Student: The site on this target, an SMI1 / KNR4 family protein from Gimesia fumaroli, features a glutamate in a short helix, where the starting nanobody's CDR1 and CDR2 converge.

The target sequence is: MTPYYKSMQKSVTRLIEQLNQYQKDSSILEVKEEWLAEIENKYPRMPEDLKELYLTLGYGSIASSSYMIHIPTEPDEIYDEETAKGLEGILIVGDDFSGTCEAYNAKQGWLFGTIGSHGQFEEYGPEVPGLVHFLIDWFVEDK

The starting nanobody is: QVQLVESGGGLVQPGRSLRLSCAASGYDISKMFVAWYRQAPGKQRELVASISEQMPPGYADSVKGRFTISRDNGKNTVYLQMNSLKPEDTAVYYCNVWGKGYWGQGTQVTVSS

Structure prediction before any mutation:
Amino acid sequence: MTPYYKSMQKSVTRLIEQLNQYQKDSSILEVKEEWLAEIENKYPRMPEDLKELYLTLGYGSIASSSYMIHIPTEPDEIYDEETAKGLEGILIVGDDFSGTCEAYNAKQGWLFGTIGSHGQFEEYGPEVPGLVHFLIDWFVEDK
Amino acid sequence: QVQLVESGGGLVQPGRSLRLSCAASGYDISKMFVAWYRQAPGKQRELVASISEQMPPGYADSVKGRFTISRDNGKNTVYLQMNSLKPEDTAVYYCNVWGKGYWGQGTQVTVSS
């Protein structure tokens, strides 16, 4: 019989290894499983690599506050009421401190994208399927 | 224009307490995701505590049990109660609303014997 557990996805392992070089310049807080479970109760089928990232790393600021990893956050906790209305069901997961955020459209297949300074969500293409892959690109030496 | 103003810093002896305030103007932060950061001389800015409407407060391990983040909806203000202060808590403390890029000017906390 094969083992009943599943190893962490290789992309998550790679990202964690990359982030180790910034450990002294990062400030990370713990994520509890119950927080993710509450979010997934409202928005089913949260991506597994995203859950693994949170439960292995946590959330917070990375590399001298060059990037912020959010717990999945409703727009009305971040944007004004008018802007948040246009983003219903889009959960913010990242912030580059410039007014641009990364997010998932949790009510439409957890499609990954960005919210620009104008408050509009735009999907990334399939080459950047989620926050883990986005962060690998962000923290790998500039491609 | 949105502004965040931190206050309540000062010079105190180890073991004492301070209460920091982050007051917002031009923007309602009463249900926003707000965090306190600190930056000591020669160090990087460090996330200390966060408050959210949907999740329990988060704390860095170095301050758990000593610091408490809270908010007062009527005053559009977020607080950081800092108890049992240690010299390593010496830093400029900033508050920030996540996703908006809003930072305050900071308030100095100095803990020395």
């Amino acid at each position: 019989m094969t083992p009943y557990y599943k190893s962490m996805q290789k992309s998550v392992t790679r990202l964690i290894e990359q982030l180790n070089q910034y450990q002294k310049d990062s400030s990370i807080l713990e994520v509890k499983e119950e927080w993710l479970a509450e979010i997934e109760n409202k928005y089913p089928r949260m991506p597994e690599d995203l859950k693994e990232l949170y439960l292995t790393l946590g959330y917070g600021s990375i590399a001298s506050s060059s990037y912020m990893i959010h717990i999945p956050t409703e727009p009305d906790e971040i944007y004004d009421e008018e802007t948040a209305k246009g983003l219903e069901g889009i959960l913010i997961v990242g912030d580059d401190f410039s007014g641009t955020c990364e997010a998932y459209n949790a009510k439409q297949g957890w499609l990954f994208g960005t919210i620009g300074s104008h408050g509009q969500f735009e999907e990334y293409g399939p080459e950047v399927p989620g926050l883990v892959h986005f962060l690998i690109d962000w923290f790998v030496e500039d491609k | 224009q949105v502004q965040l103003v931190e206050s309540g810093g000062g010079l105190v002896q180890p073991g004492r307490s301070l209460r920091l305030s982050c007051a917002a103007s031009g923007y309602d932060i009463s249900k926003m995701f707000v965090a306190w950061y600190r930056q000591a001389p020669g160090k990087q800015r460090e996330l200390v505590a966060s408050i959210s409407e949907q999740m329990p407060p988060g704390y860095a391990d170095s301050v758990k049990g000593r610091f408490t983040i809270s908010r007062d909806n009527g005053k559009n203000t977020v607080y950081l109660q800092m108890n049992s202060l240690k010299p390593e808590d010496t830093a400029v403390y900033y508050c920030n609303v996540w996703g908006k890029g809003y930072w305050g000017q900071g308030t100095q906390v100095t803990v020395s014997s």

How should I read the trials?

Tutor: Structures and outcomes alike are computed rather than measured, with each edit's effect inferred from how a model rates the predicted interface. Numbering runs sequentially along each chain, not by an antibody scheme, and that target glutamate is E77.

Student: What does M55I/G99T do?

Tutor: It comes out ahead in the prediction, and both edits are kept. In CDR2, I55 retains methionine's hydrophobic contacts with target W35 and I71 but loses I39. In CDR3, T99 keeps the backbone hydrogen bond to target D95 and adds packing against I78 and C101. Binder Y27 and W103 lose contacts. Neither edit can be credited alone.

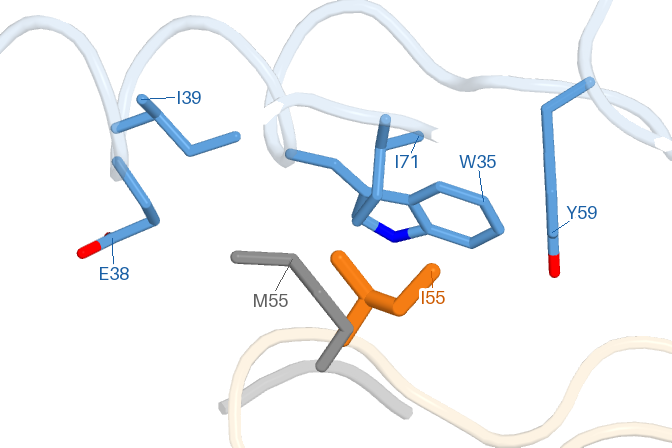
M55I near target W35, I39 and I71, with the old side chain gray, the new one orange and target residues blue. Only one of the repeated predictions is pictured each time, with dashes for its possible hydrogen bonds; some don't hold up in repeat predictions, and the text doesn't count them.

Student: And G58R, in CDR2?

Tutor: It is predicted to impair binding and is dropped. Glycine only grazes target L29 and Y59. Arginine yields no reliable pose, so crowding is just a possible explanation.

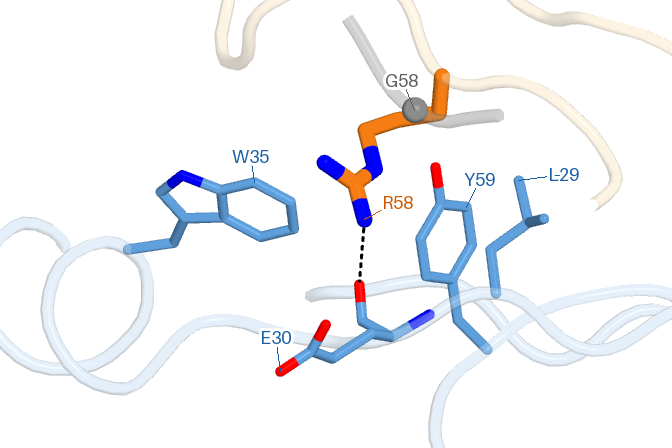
G58R beside target L29, E30, W35 and Y59.

Student: What about T99S?

Tutor: It is predicted to be neutral, so threonine stays. Serine gives up packing against target I78 and C101, instead resting against D95 and hydrogen bonding to it. Threonine's methyl group apparently adds little overall.

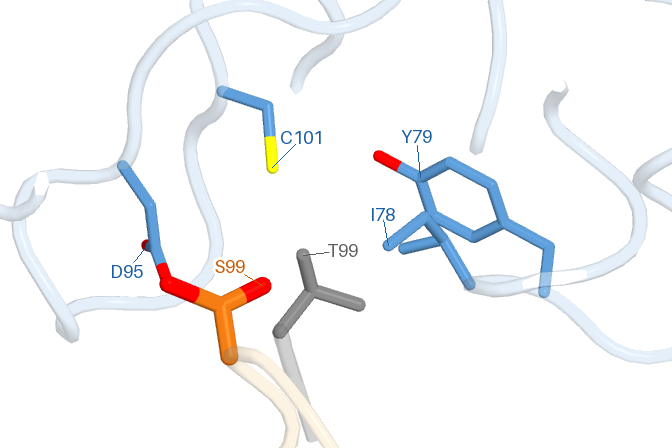
T99S among target I78, Y79, D95 and C101.

Student: How does S52A/P56V fare in CDR2?

Tutor: It comes out far behind in the prediction and is discarded. Binder S52 had hydrogen bonded to target E77, while P56 lay against target W35. Losing the hydroxyl or proline's rigidity could matter, but the edits come together and leave no trustworthy pose to inspect.

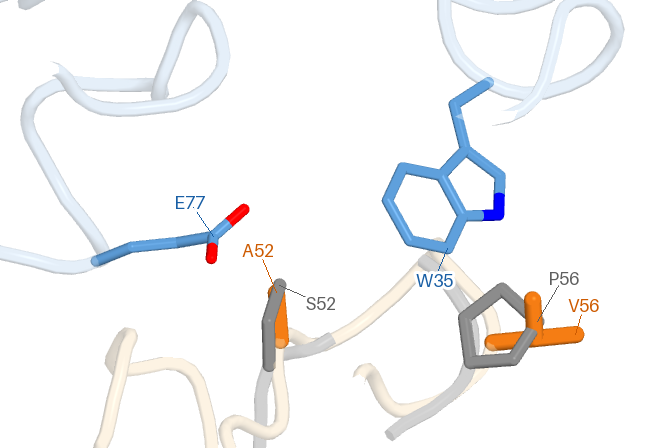
S52A/P56V with target W35 and E77.

Student: What happens with S50G?

Tutor: It underperforms in silico, so serine remains. This CDR2 position loses its hydrogen bond to target Y59, and glycine merely brushes target L29. Binder M32 also loses contact with target I78. The hydroxyl probably helps seat the binder.

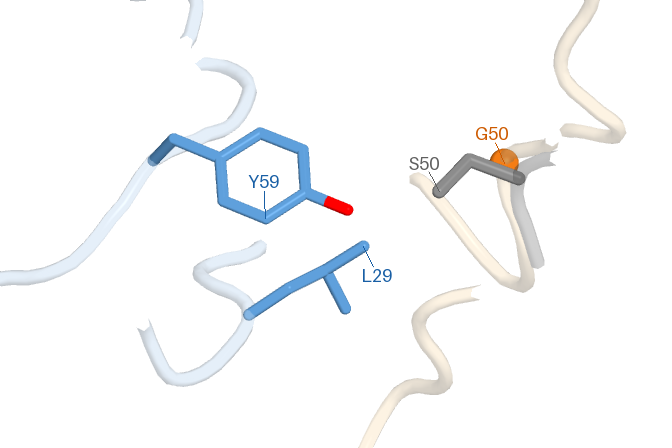
S50G next to target L29 and Y59.

Student: And Y27E/S52D?

Tutor: The pair is predicted to be deleterious and is not kept. Beforehand, Y27 in CDR1 skims target I78, Y79 and D80, and binder S52 bonds to target E77. New carboxylates might be repelled by this acidic surface, though without a dependable pose that remains an inference.

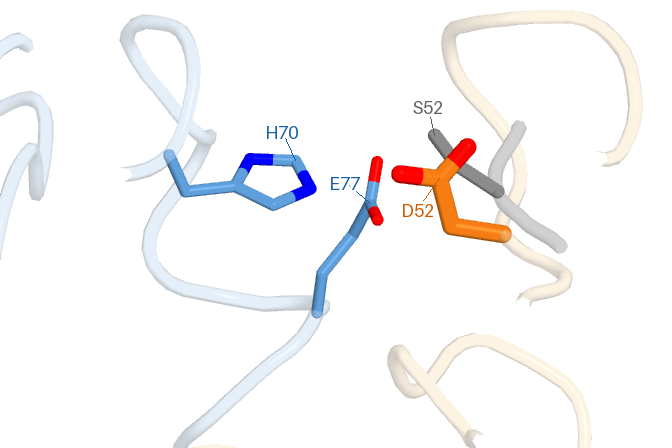
S52D near target H70 and E77.

Student: What does M32K do in CDR1?

Tutor: It is predicted to improve binding and joins the best design so far. Methionine lay against target E77 and I78. Lysine still rests on E77 and hydrogen bonds to the target backbone at D76 and Y79. It plausibly suits this helix end because its hydrocarbon stem can pack while its amine reaches backbone carbonyls.

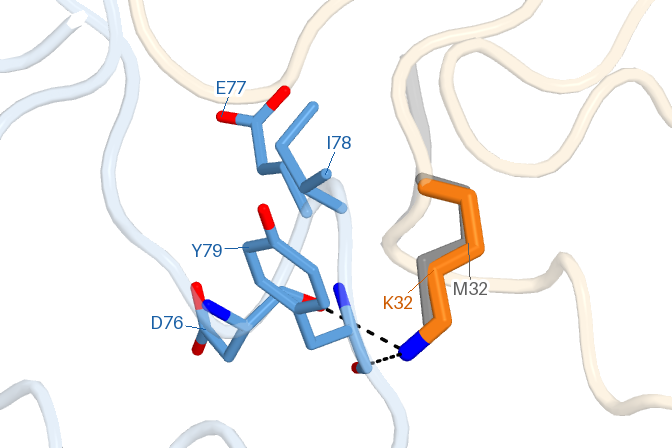
M32K alongside target D76, E77, I78 and Y79.

Student: How about S52T/W98V?

Tutor: It outperforms the best design so far by a wide margin in silico, and both edits carry forward. T52 preserves the hydrogen bond to target E77. In CDR3, tryptophan had spread across target H70, I78, I92, G94 and D95, hydrogen bonding to D95, whereas valine packs against just I78 and D95. Binder L47 gains contact with target G60, and binder Q54 trades a bond to the target's P72 backbone for one to E77. A smaller residue may let the binder settle better, but the two edits are not separated.

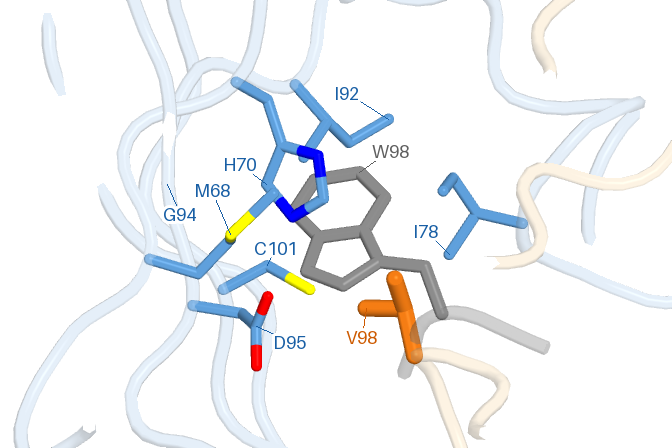
W98V amid target M68, H70, I78 and D95.

Student: What comes of F33N, in CDR1?

Tutor: It falls behind in the prediction, and phenylalanine stays. The ring had packed against target M68 and H70. Asparagine keeps the backbone pairing with target E77 and bonds to T73, but binder S50 and T52 lose their hydrogen bonds. The new polar contact seems a poor substitute for aromatic packing.

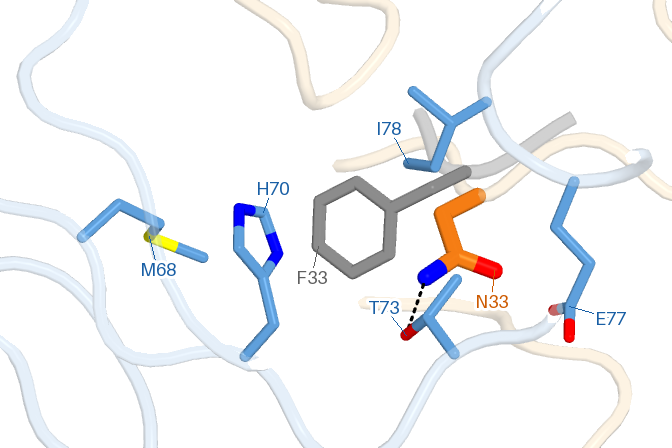
F33N with target M68, H70, T73 and E77.

Student: And Q54K/T99N?

Tutor: It comes out level in the prediction, so neither edit is adopted. In CDR2, K54 exchanges the hydrogen bond to target E77 for a salt bridge with E74, but sits near the target's like-charged K42. Binder N99 loses threonine's bond to the target I78 backbone and packs against target I78, D95, G99 and C101. Gains and losses may cancel.

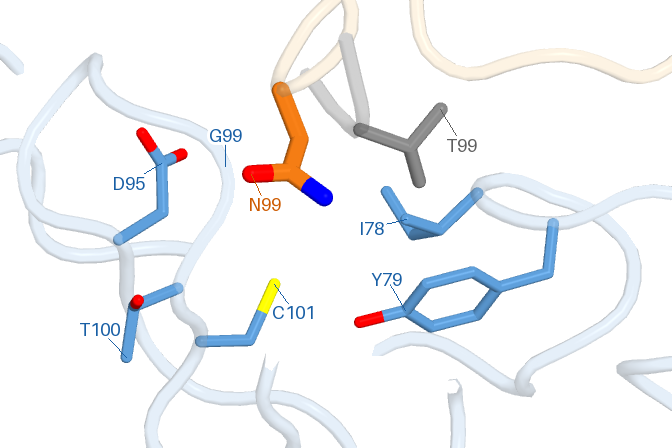
Binder T99N among target I78, D95, G99 and C101.

Student: What about G58M?

Tutor: It is predicted to be strongly deleterious and is rejected. Methionine packs against target L29 and Y59, which glycine hardly reached. Meanwhile binder Q54 loses its bond to target E77, binder I55 leaves target I71, and framework K64 loses its salt bridge with target E30. Together with the arginine result, this suggests that bulk here displaces the binder.

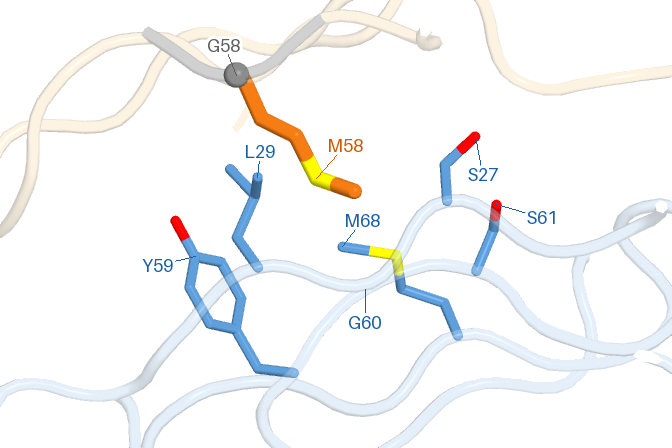
G58M near target L29, Y59 and G60, with the old binder laid onto the new pose.

Student: How does Q54L do?

Tutor: It is predicted to be beneficial and is carried forward. Leucine replaces the hydrogen bond to target E77 with packing against I39 and E74. Binder T52 also loses its E77 bond but meets target I71, while binder F33 gains target T73 and I78. Nonpolar fit here appears to outweigh those hydrogen bonds.

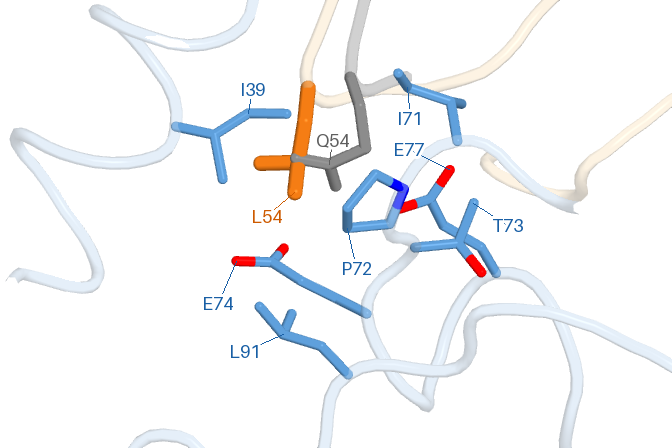
Q54L surrounded by target I39, I71, E74 and E77.

Student: And P56F?

Tutor: It makes no clear difference in silico, so proline remains. Either ring lies against target W35, and the larger one finds no new partner, while binder T52 loses contact with target I71. Proline itself therefore seems dispensable.

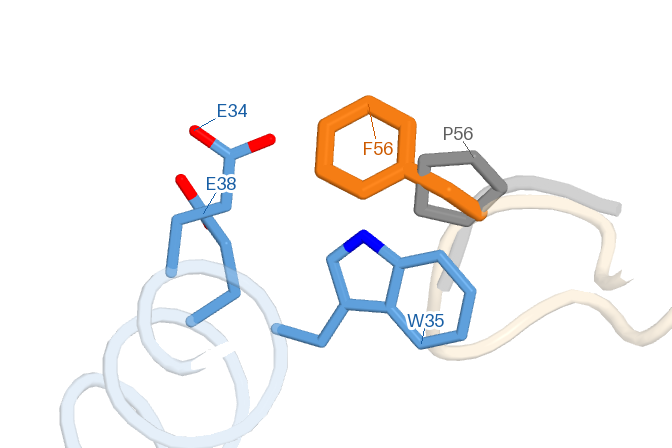
P56F beside target E34, W35 and E38.

Student: What does T99G do?

Tutor: It comes out ahead in the prediction, so the starting glycine returns. Threonine had packed against target I78, D95 and C101 and bonded to D95, and glycine scarcely reaches them. However, binder Y27 regains its bond to the target I78 backbone, and binder K32 adds packing against target D76 and I78. In this setting, removing the side chain may let CDR1 sit closer. It also cautions against crediting threonine for the earlier paired gain.

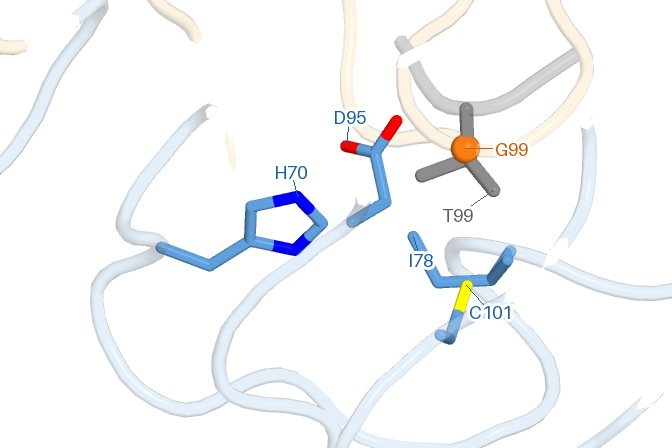
T99G near target H70, I78, D95 and C101.

Student: How about K31D/L54M?

Tutor: The pair is predicted to be neutral and is left out. In CDR1, D31 forfeits lysine's salt bridge with target D76. M54 keeps leucine's contacts with target I39 and E74, adds P72 and T73, and bonds through its backbone to E77. One edit may offset the other, or both may matter little.

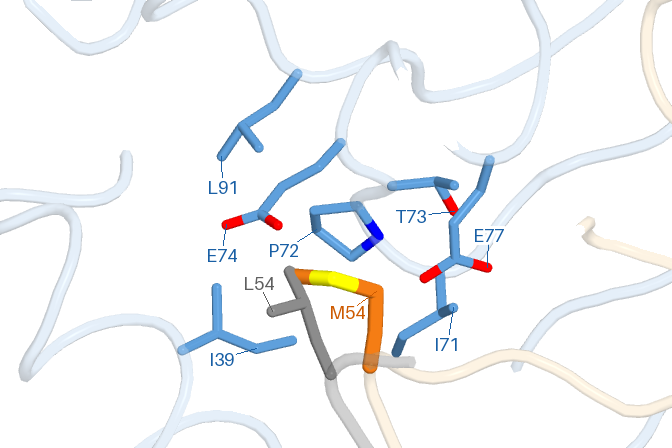
L54M with target I39, P72, T73, E74 and E77.

Student: And L54I/P56M?

Tutor: It underperforms in silico and is set aside. I54 keeps leucine's contact with target I39 but loses E74, while M56 lies against target W35 as proline did. Binder F33 also loses target M68. Isoleucine's branching near the backbone may fit less well, although this trial does not isolate it.

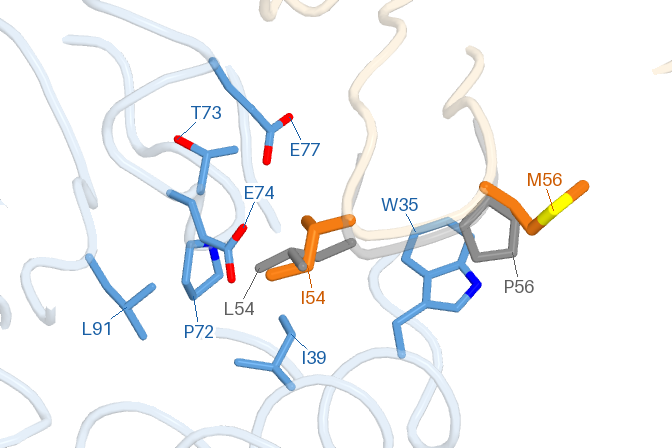
L54I/P56M near target W35, I39 and E74.

Student: Which design is best overall?

Tutor: The one carrying M32K/S52T/Q54L/M55I/W98V, which comes out far ahead of the start in the prediction and has a confidently modelled interface.

Its sequence is: QVQLVESGGGLVQPGRSLRLSCAASGYDISKKFVAWYRQAPGKQRELVASITELIPPGYADSVKGRFTISRDNGKNTVYLQMNSLKPEDTAVYYCNVVGKGYWGQGTQVTVSS

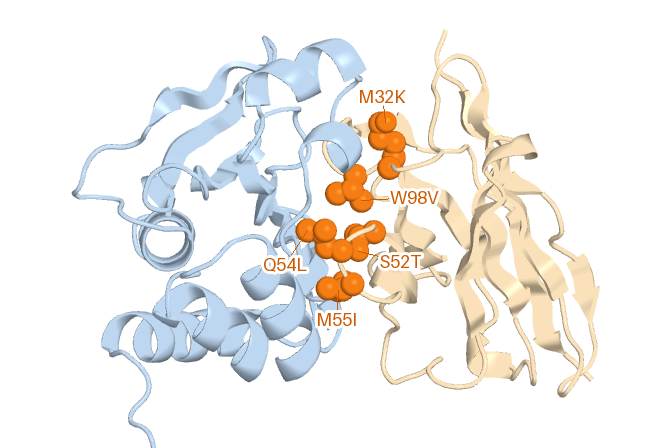
The whole final complex, with the target pale blue, the binder pale orange and side chains that differ from the start as orange spheres.

Student: So what does this target want from a binder?

Tutor: Around the target's D76 to I78 helix, the predictions favor lysine at binder position 32 and backbone hydrogen bonds from binder F33 and E53 to E77, with the F33 ring covering target M68 and H70. They favor leucine at binder position 54, which joins I55 and P56 over the target's hydrophobic W35, I39 and I71, and a hydroxyl at binder position 50 for target Y59. Framework L47, K64 and W103 extend the modelled interface, though no trial edits them.

Elsewhere on the binder, the predictions favor modest size: glycine at 58 and, in the final setting, at 99, plus threonine at 52 and valine at 98, which are supported only as a pair. They argue against bulk at 58, removing the serine at 50 or swapping the ring at 33 for asparagine, and less certainly against alanine or aspartate at 52. An added contact seems worth little if it unsettles the rest of the interface.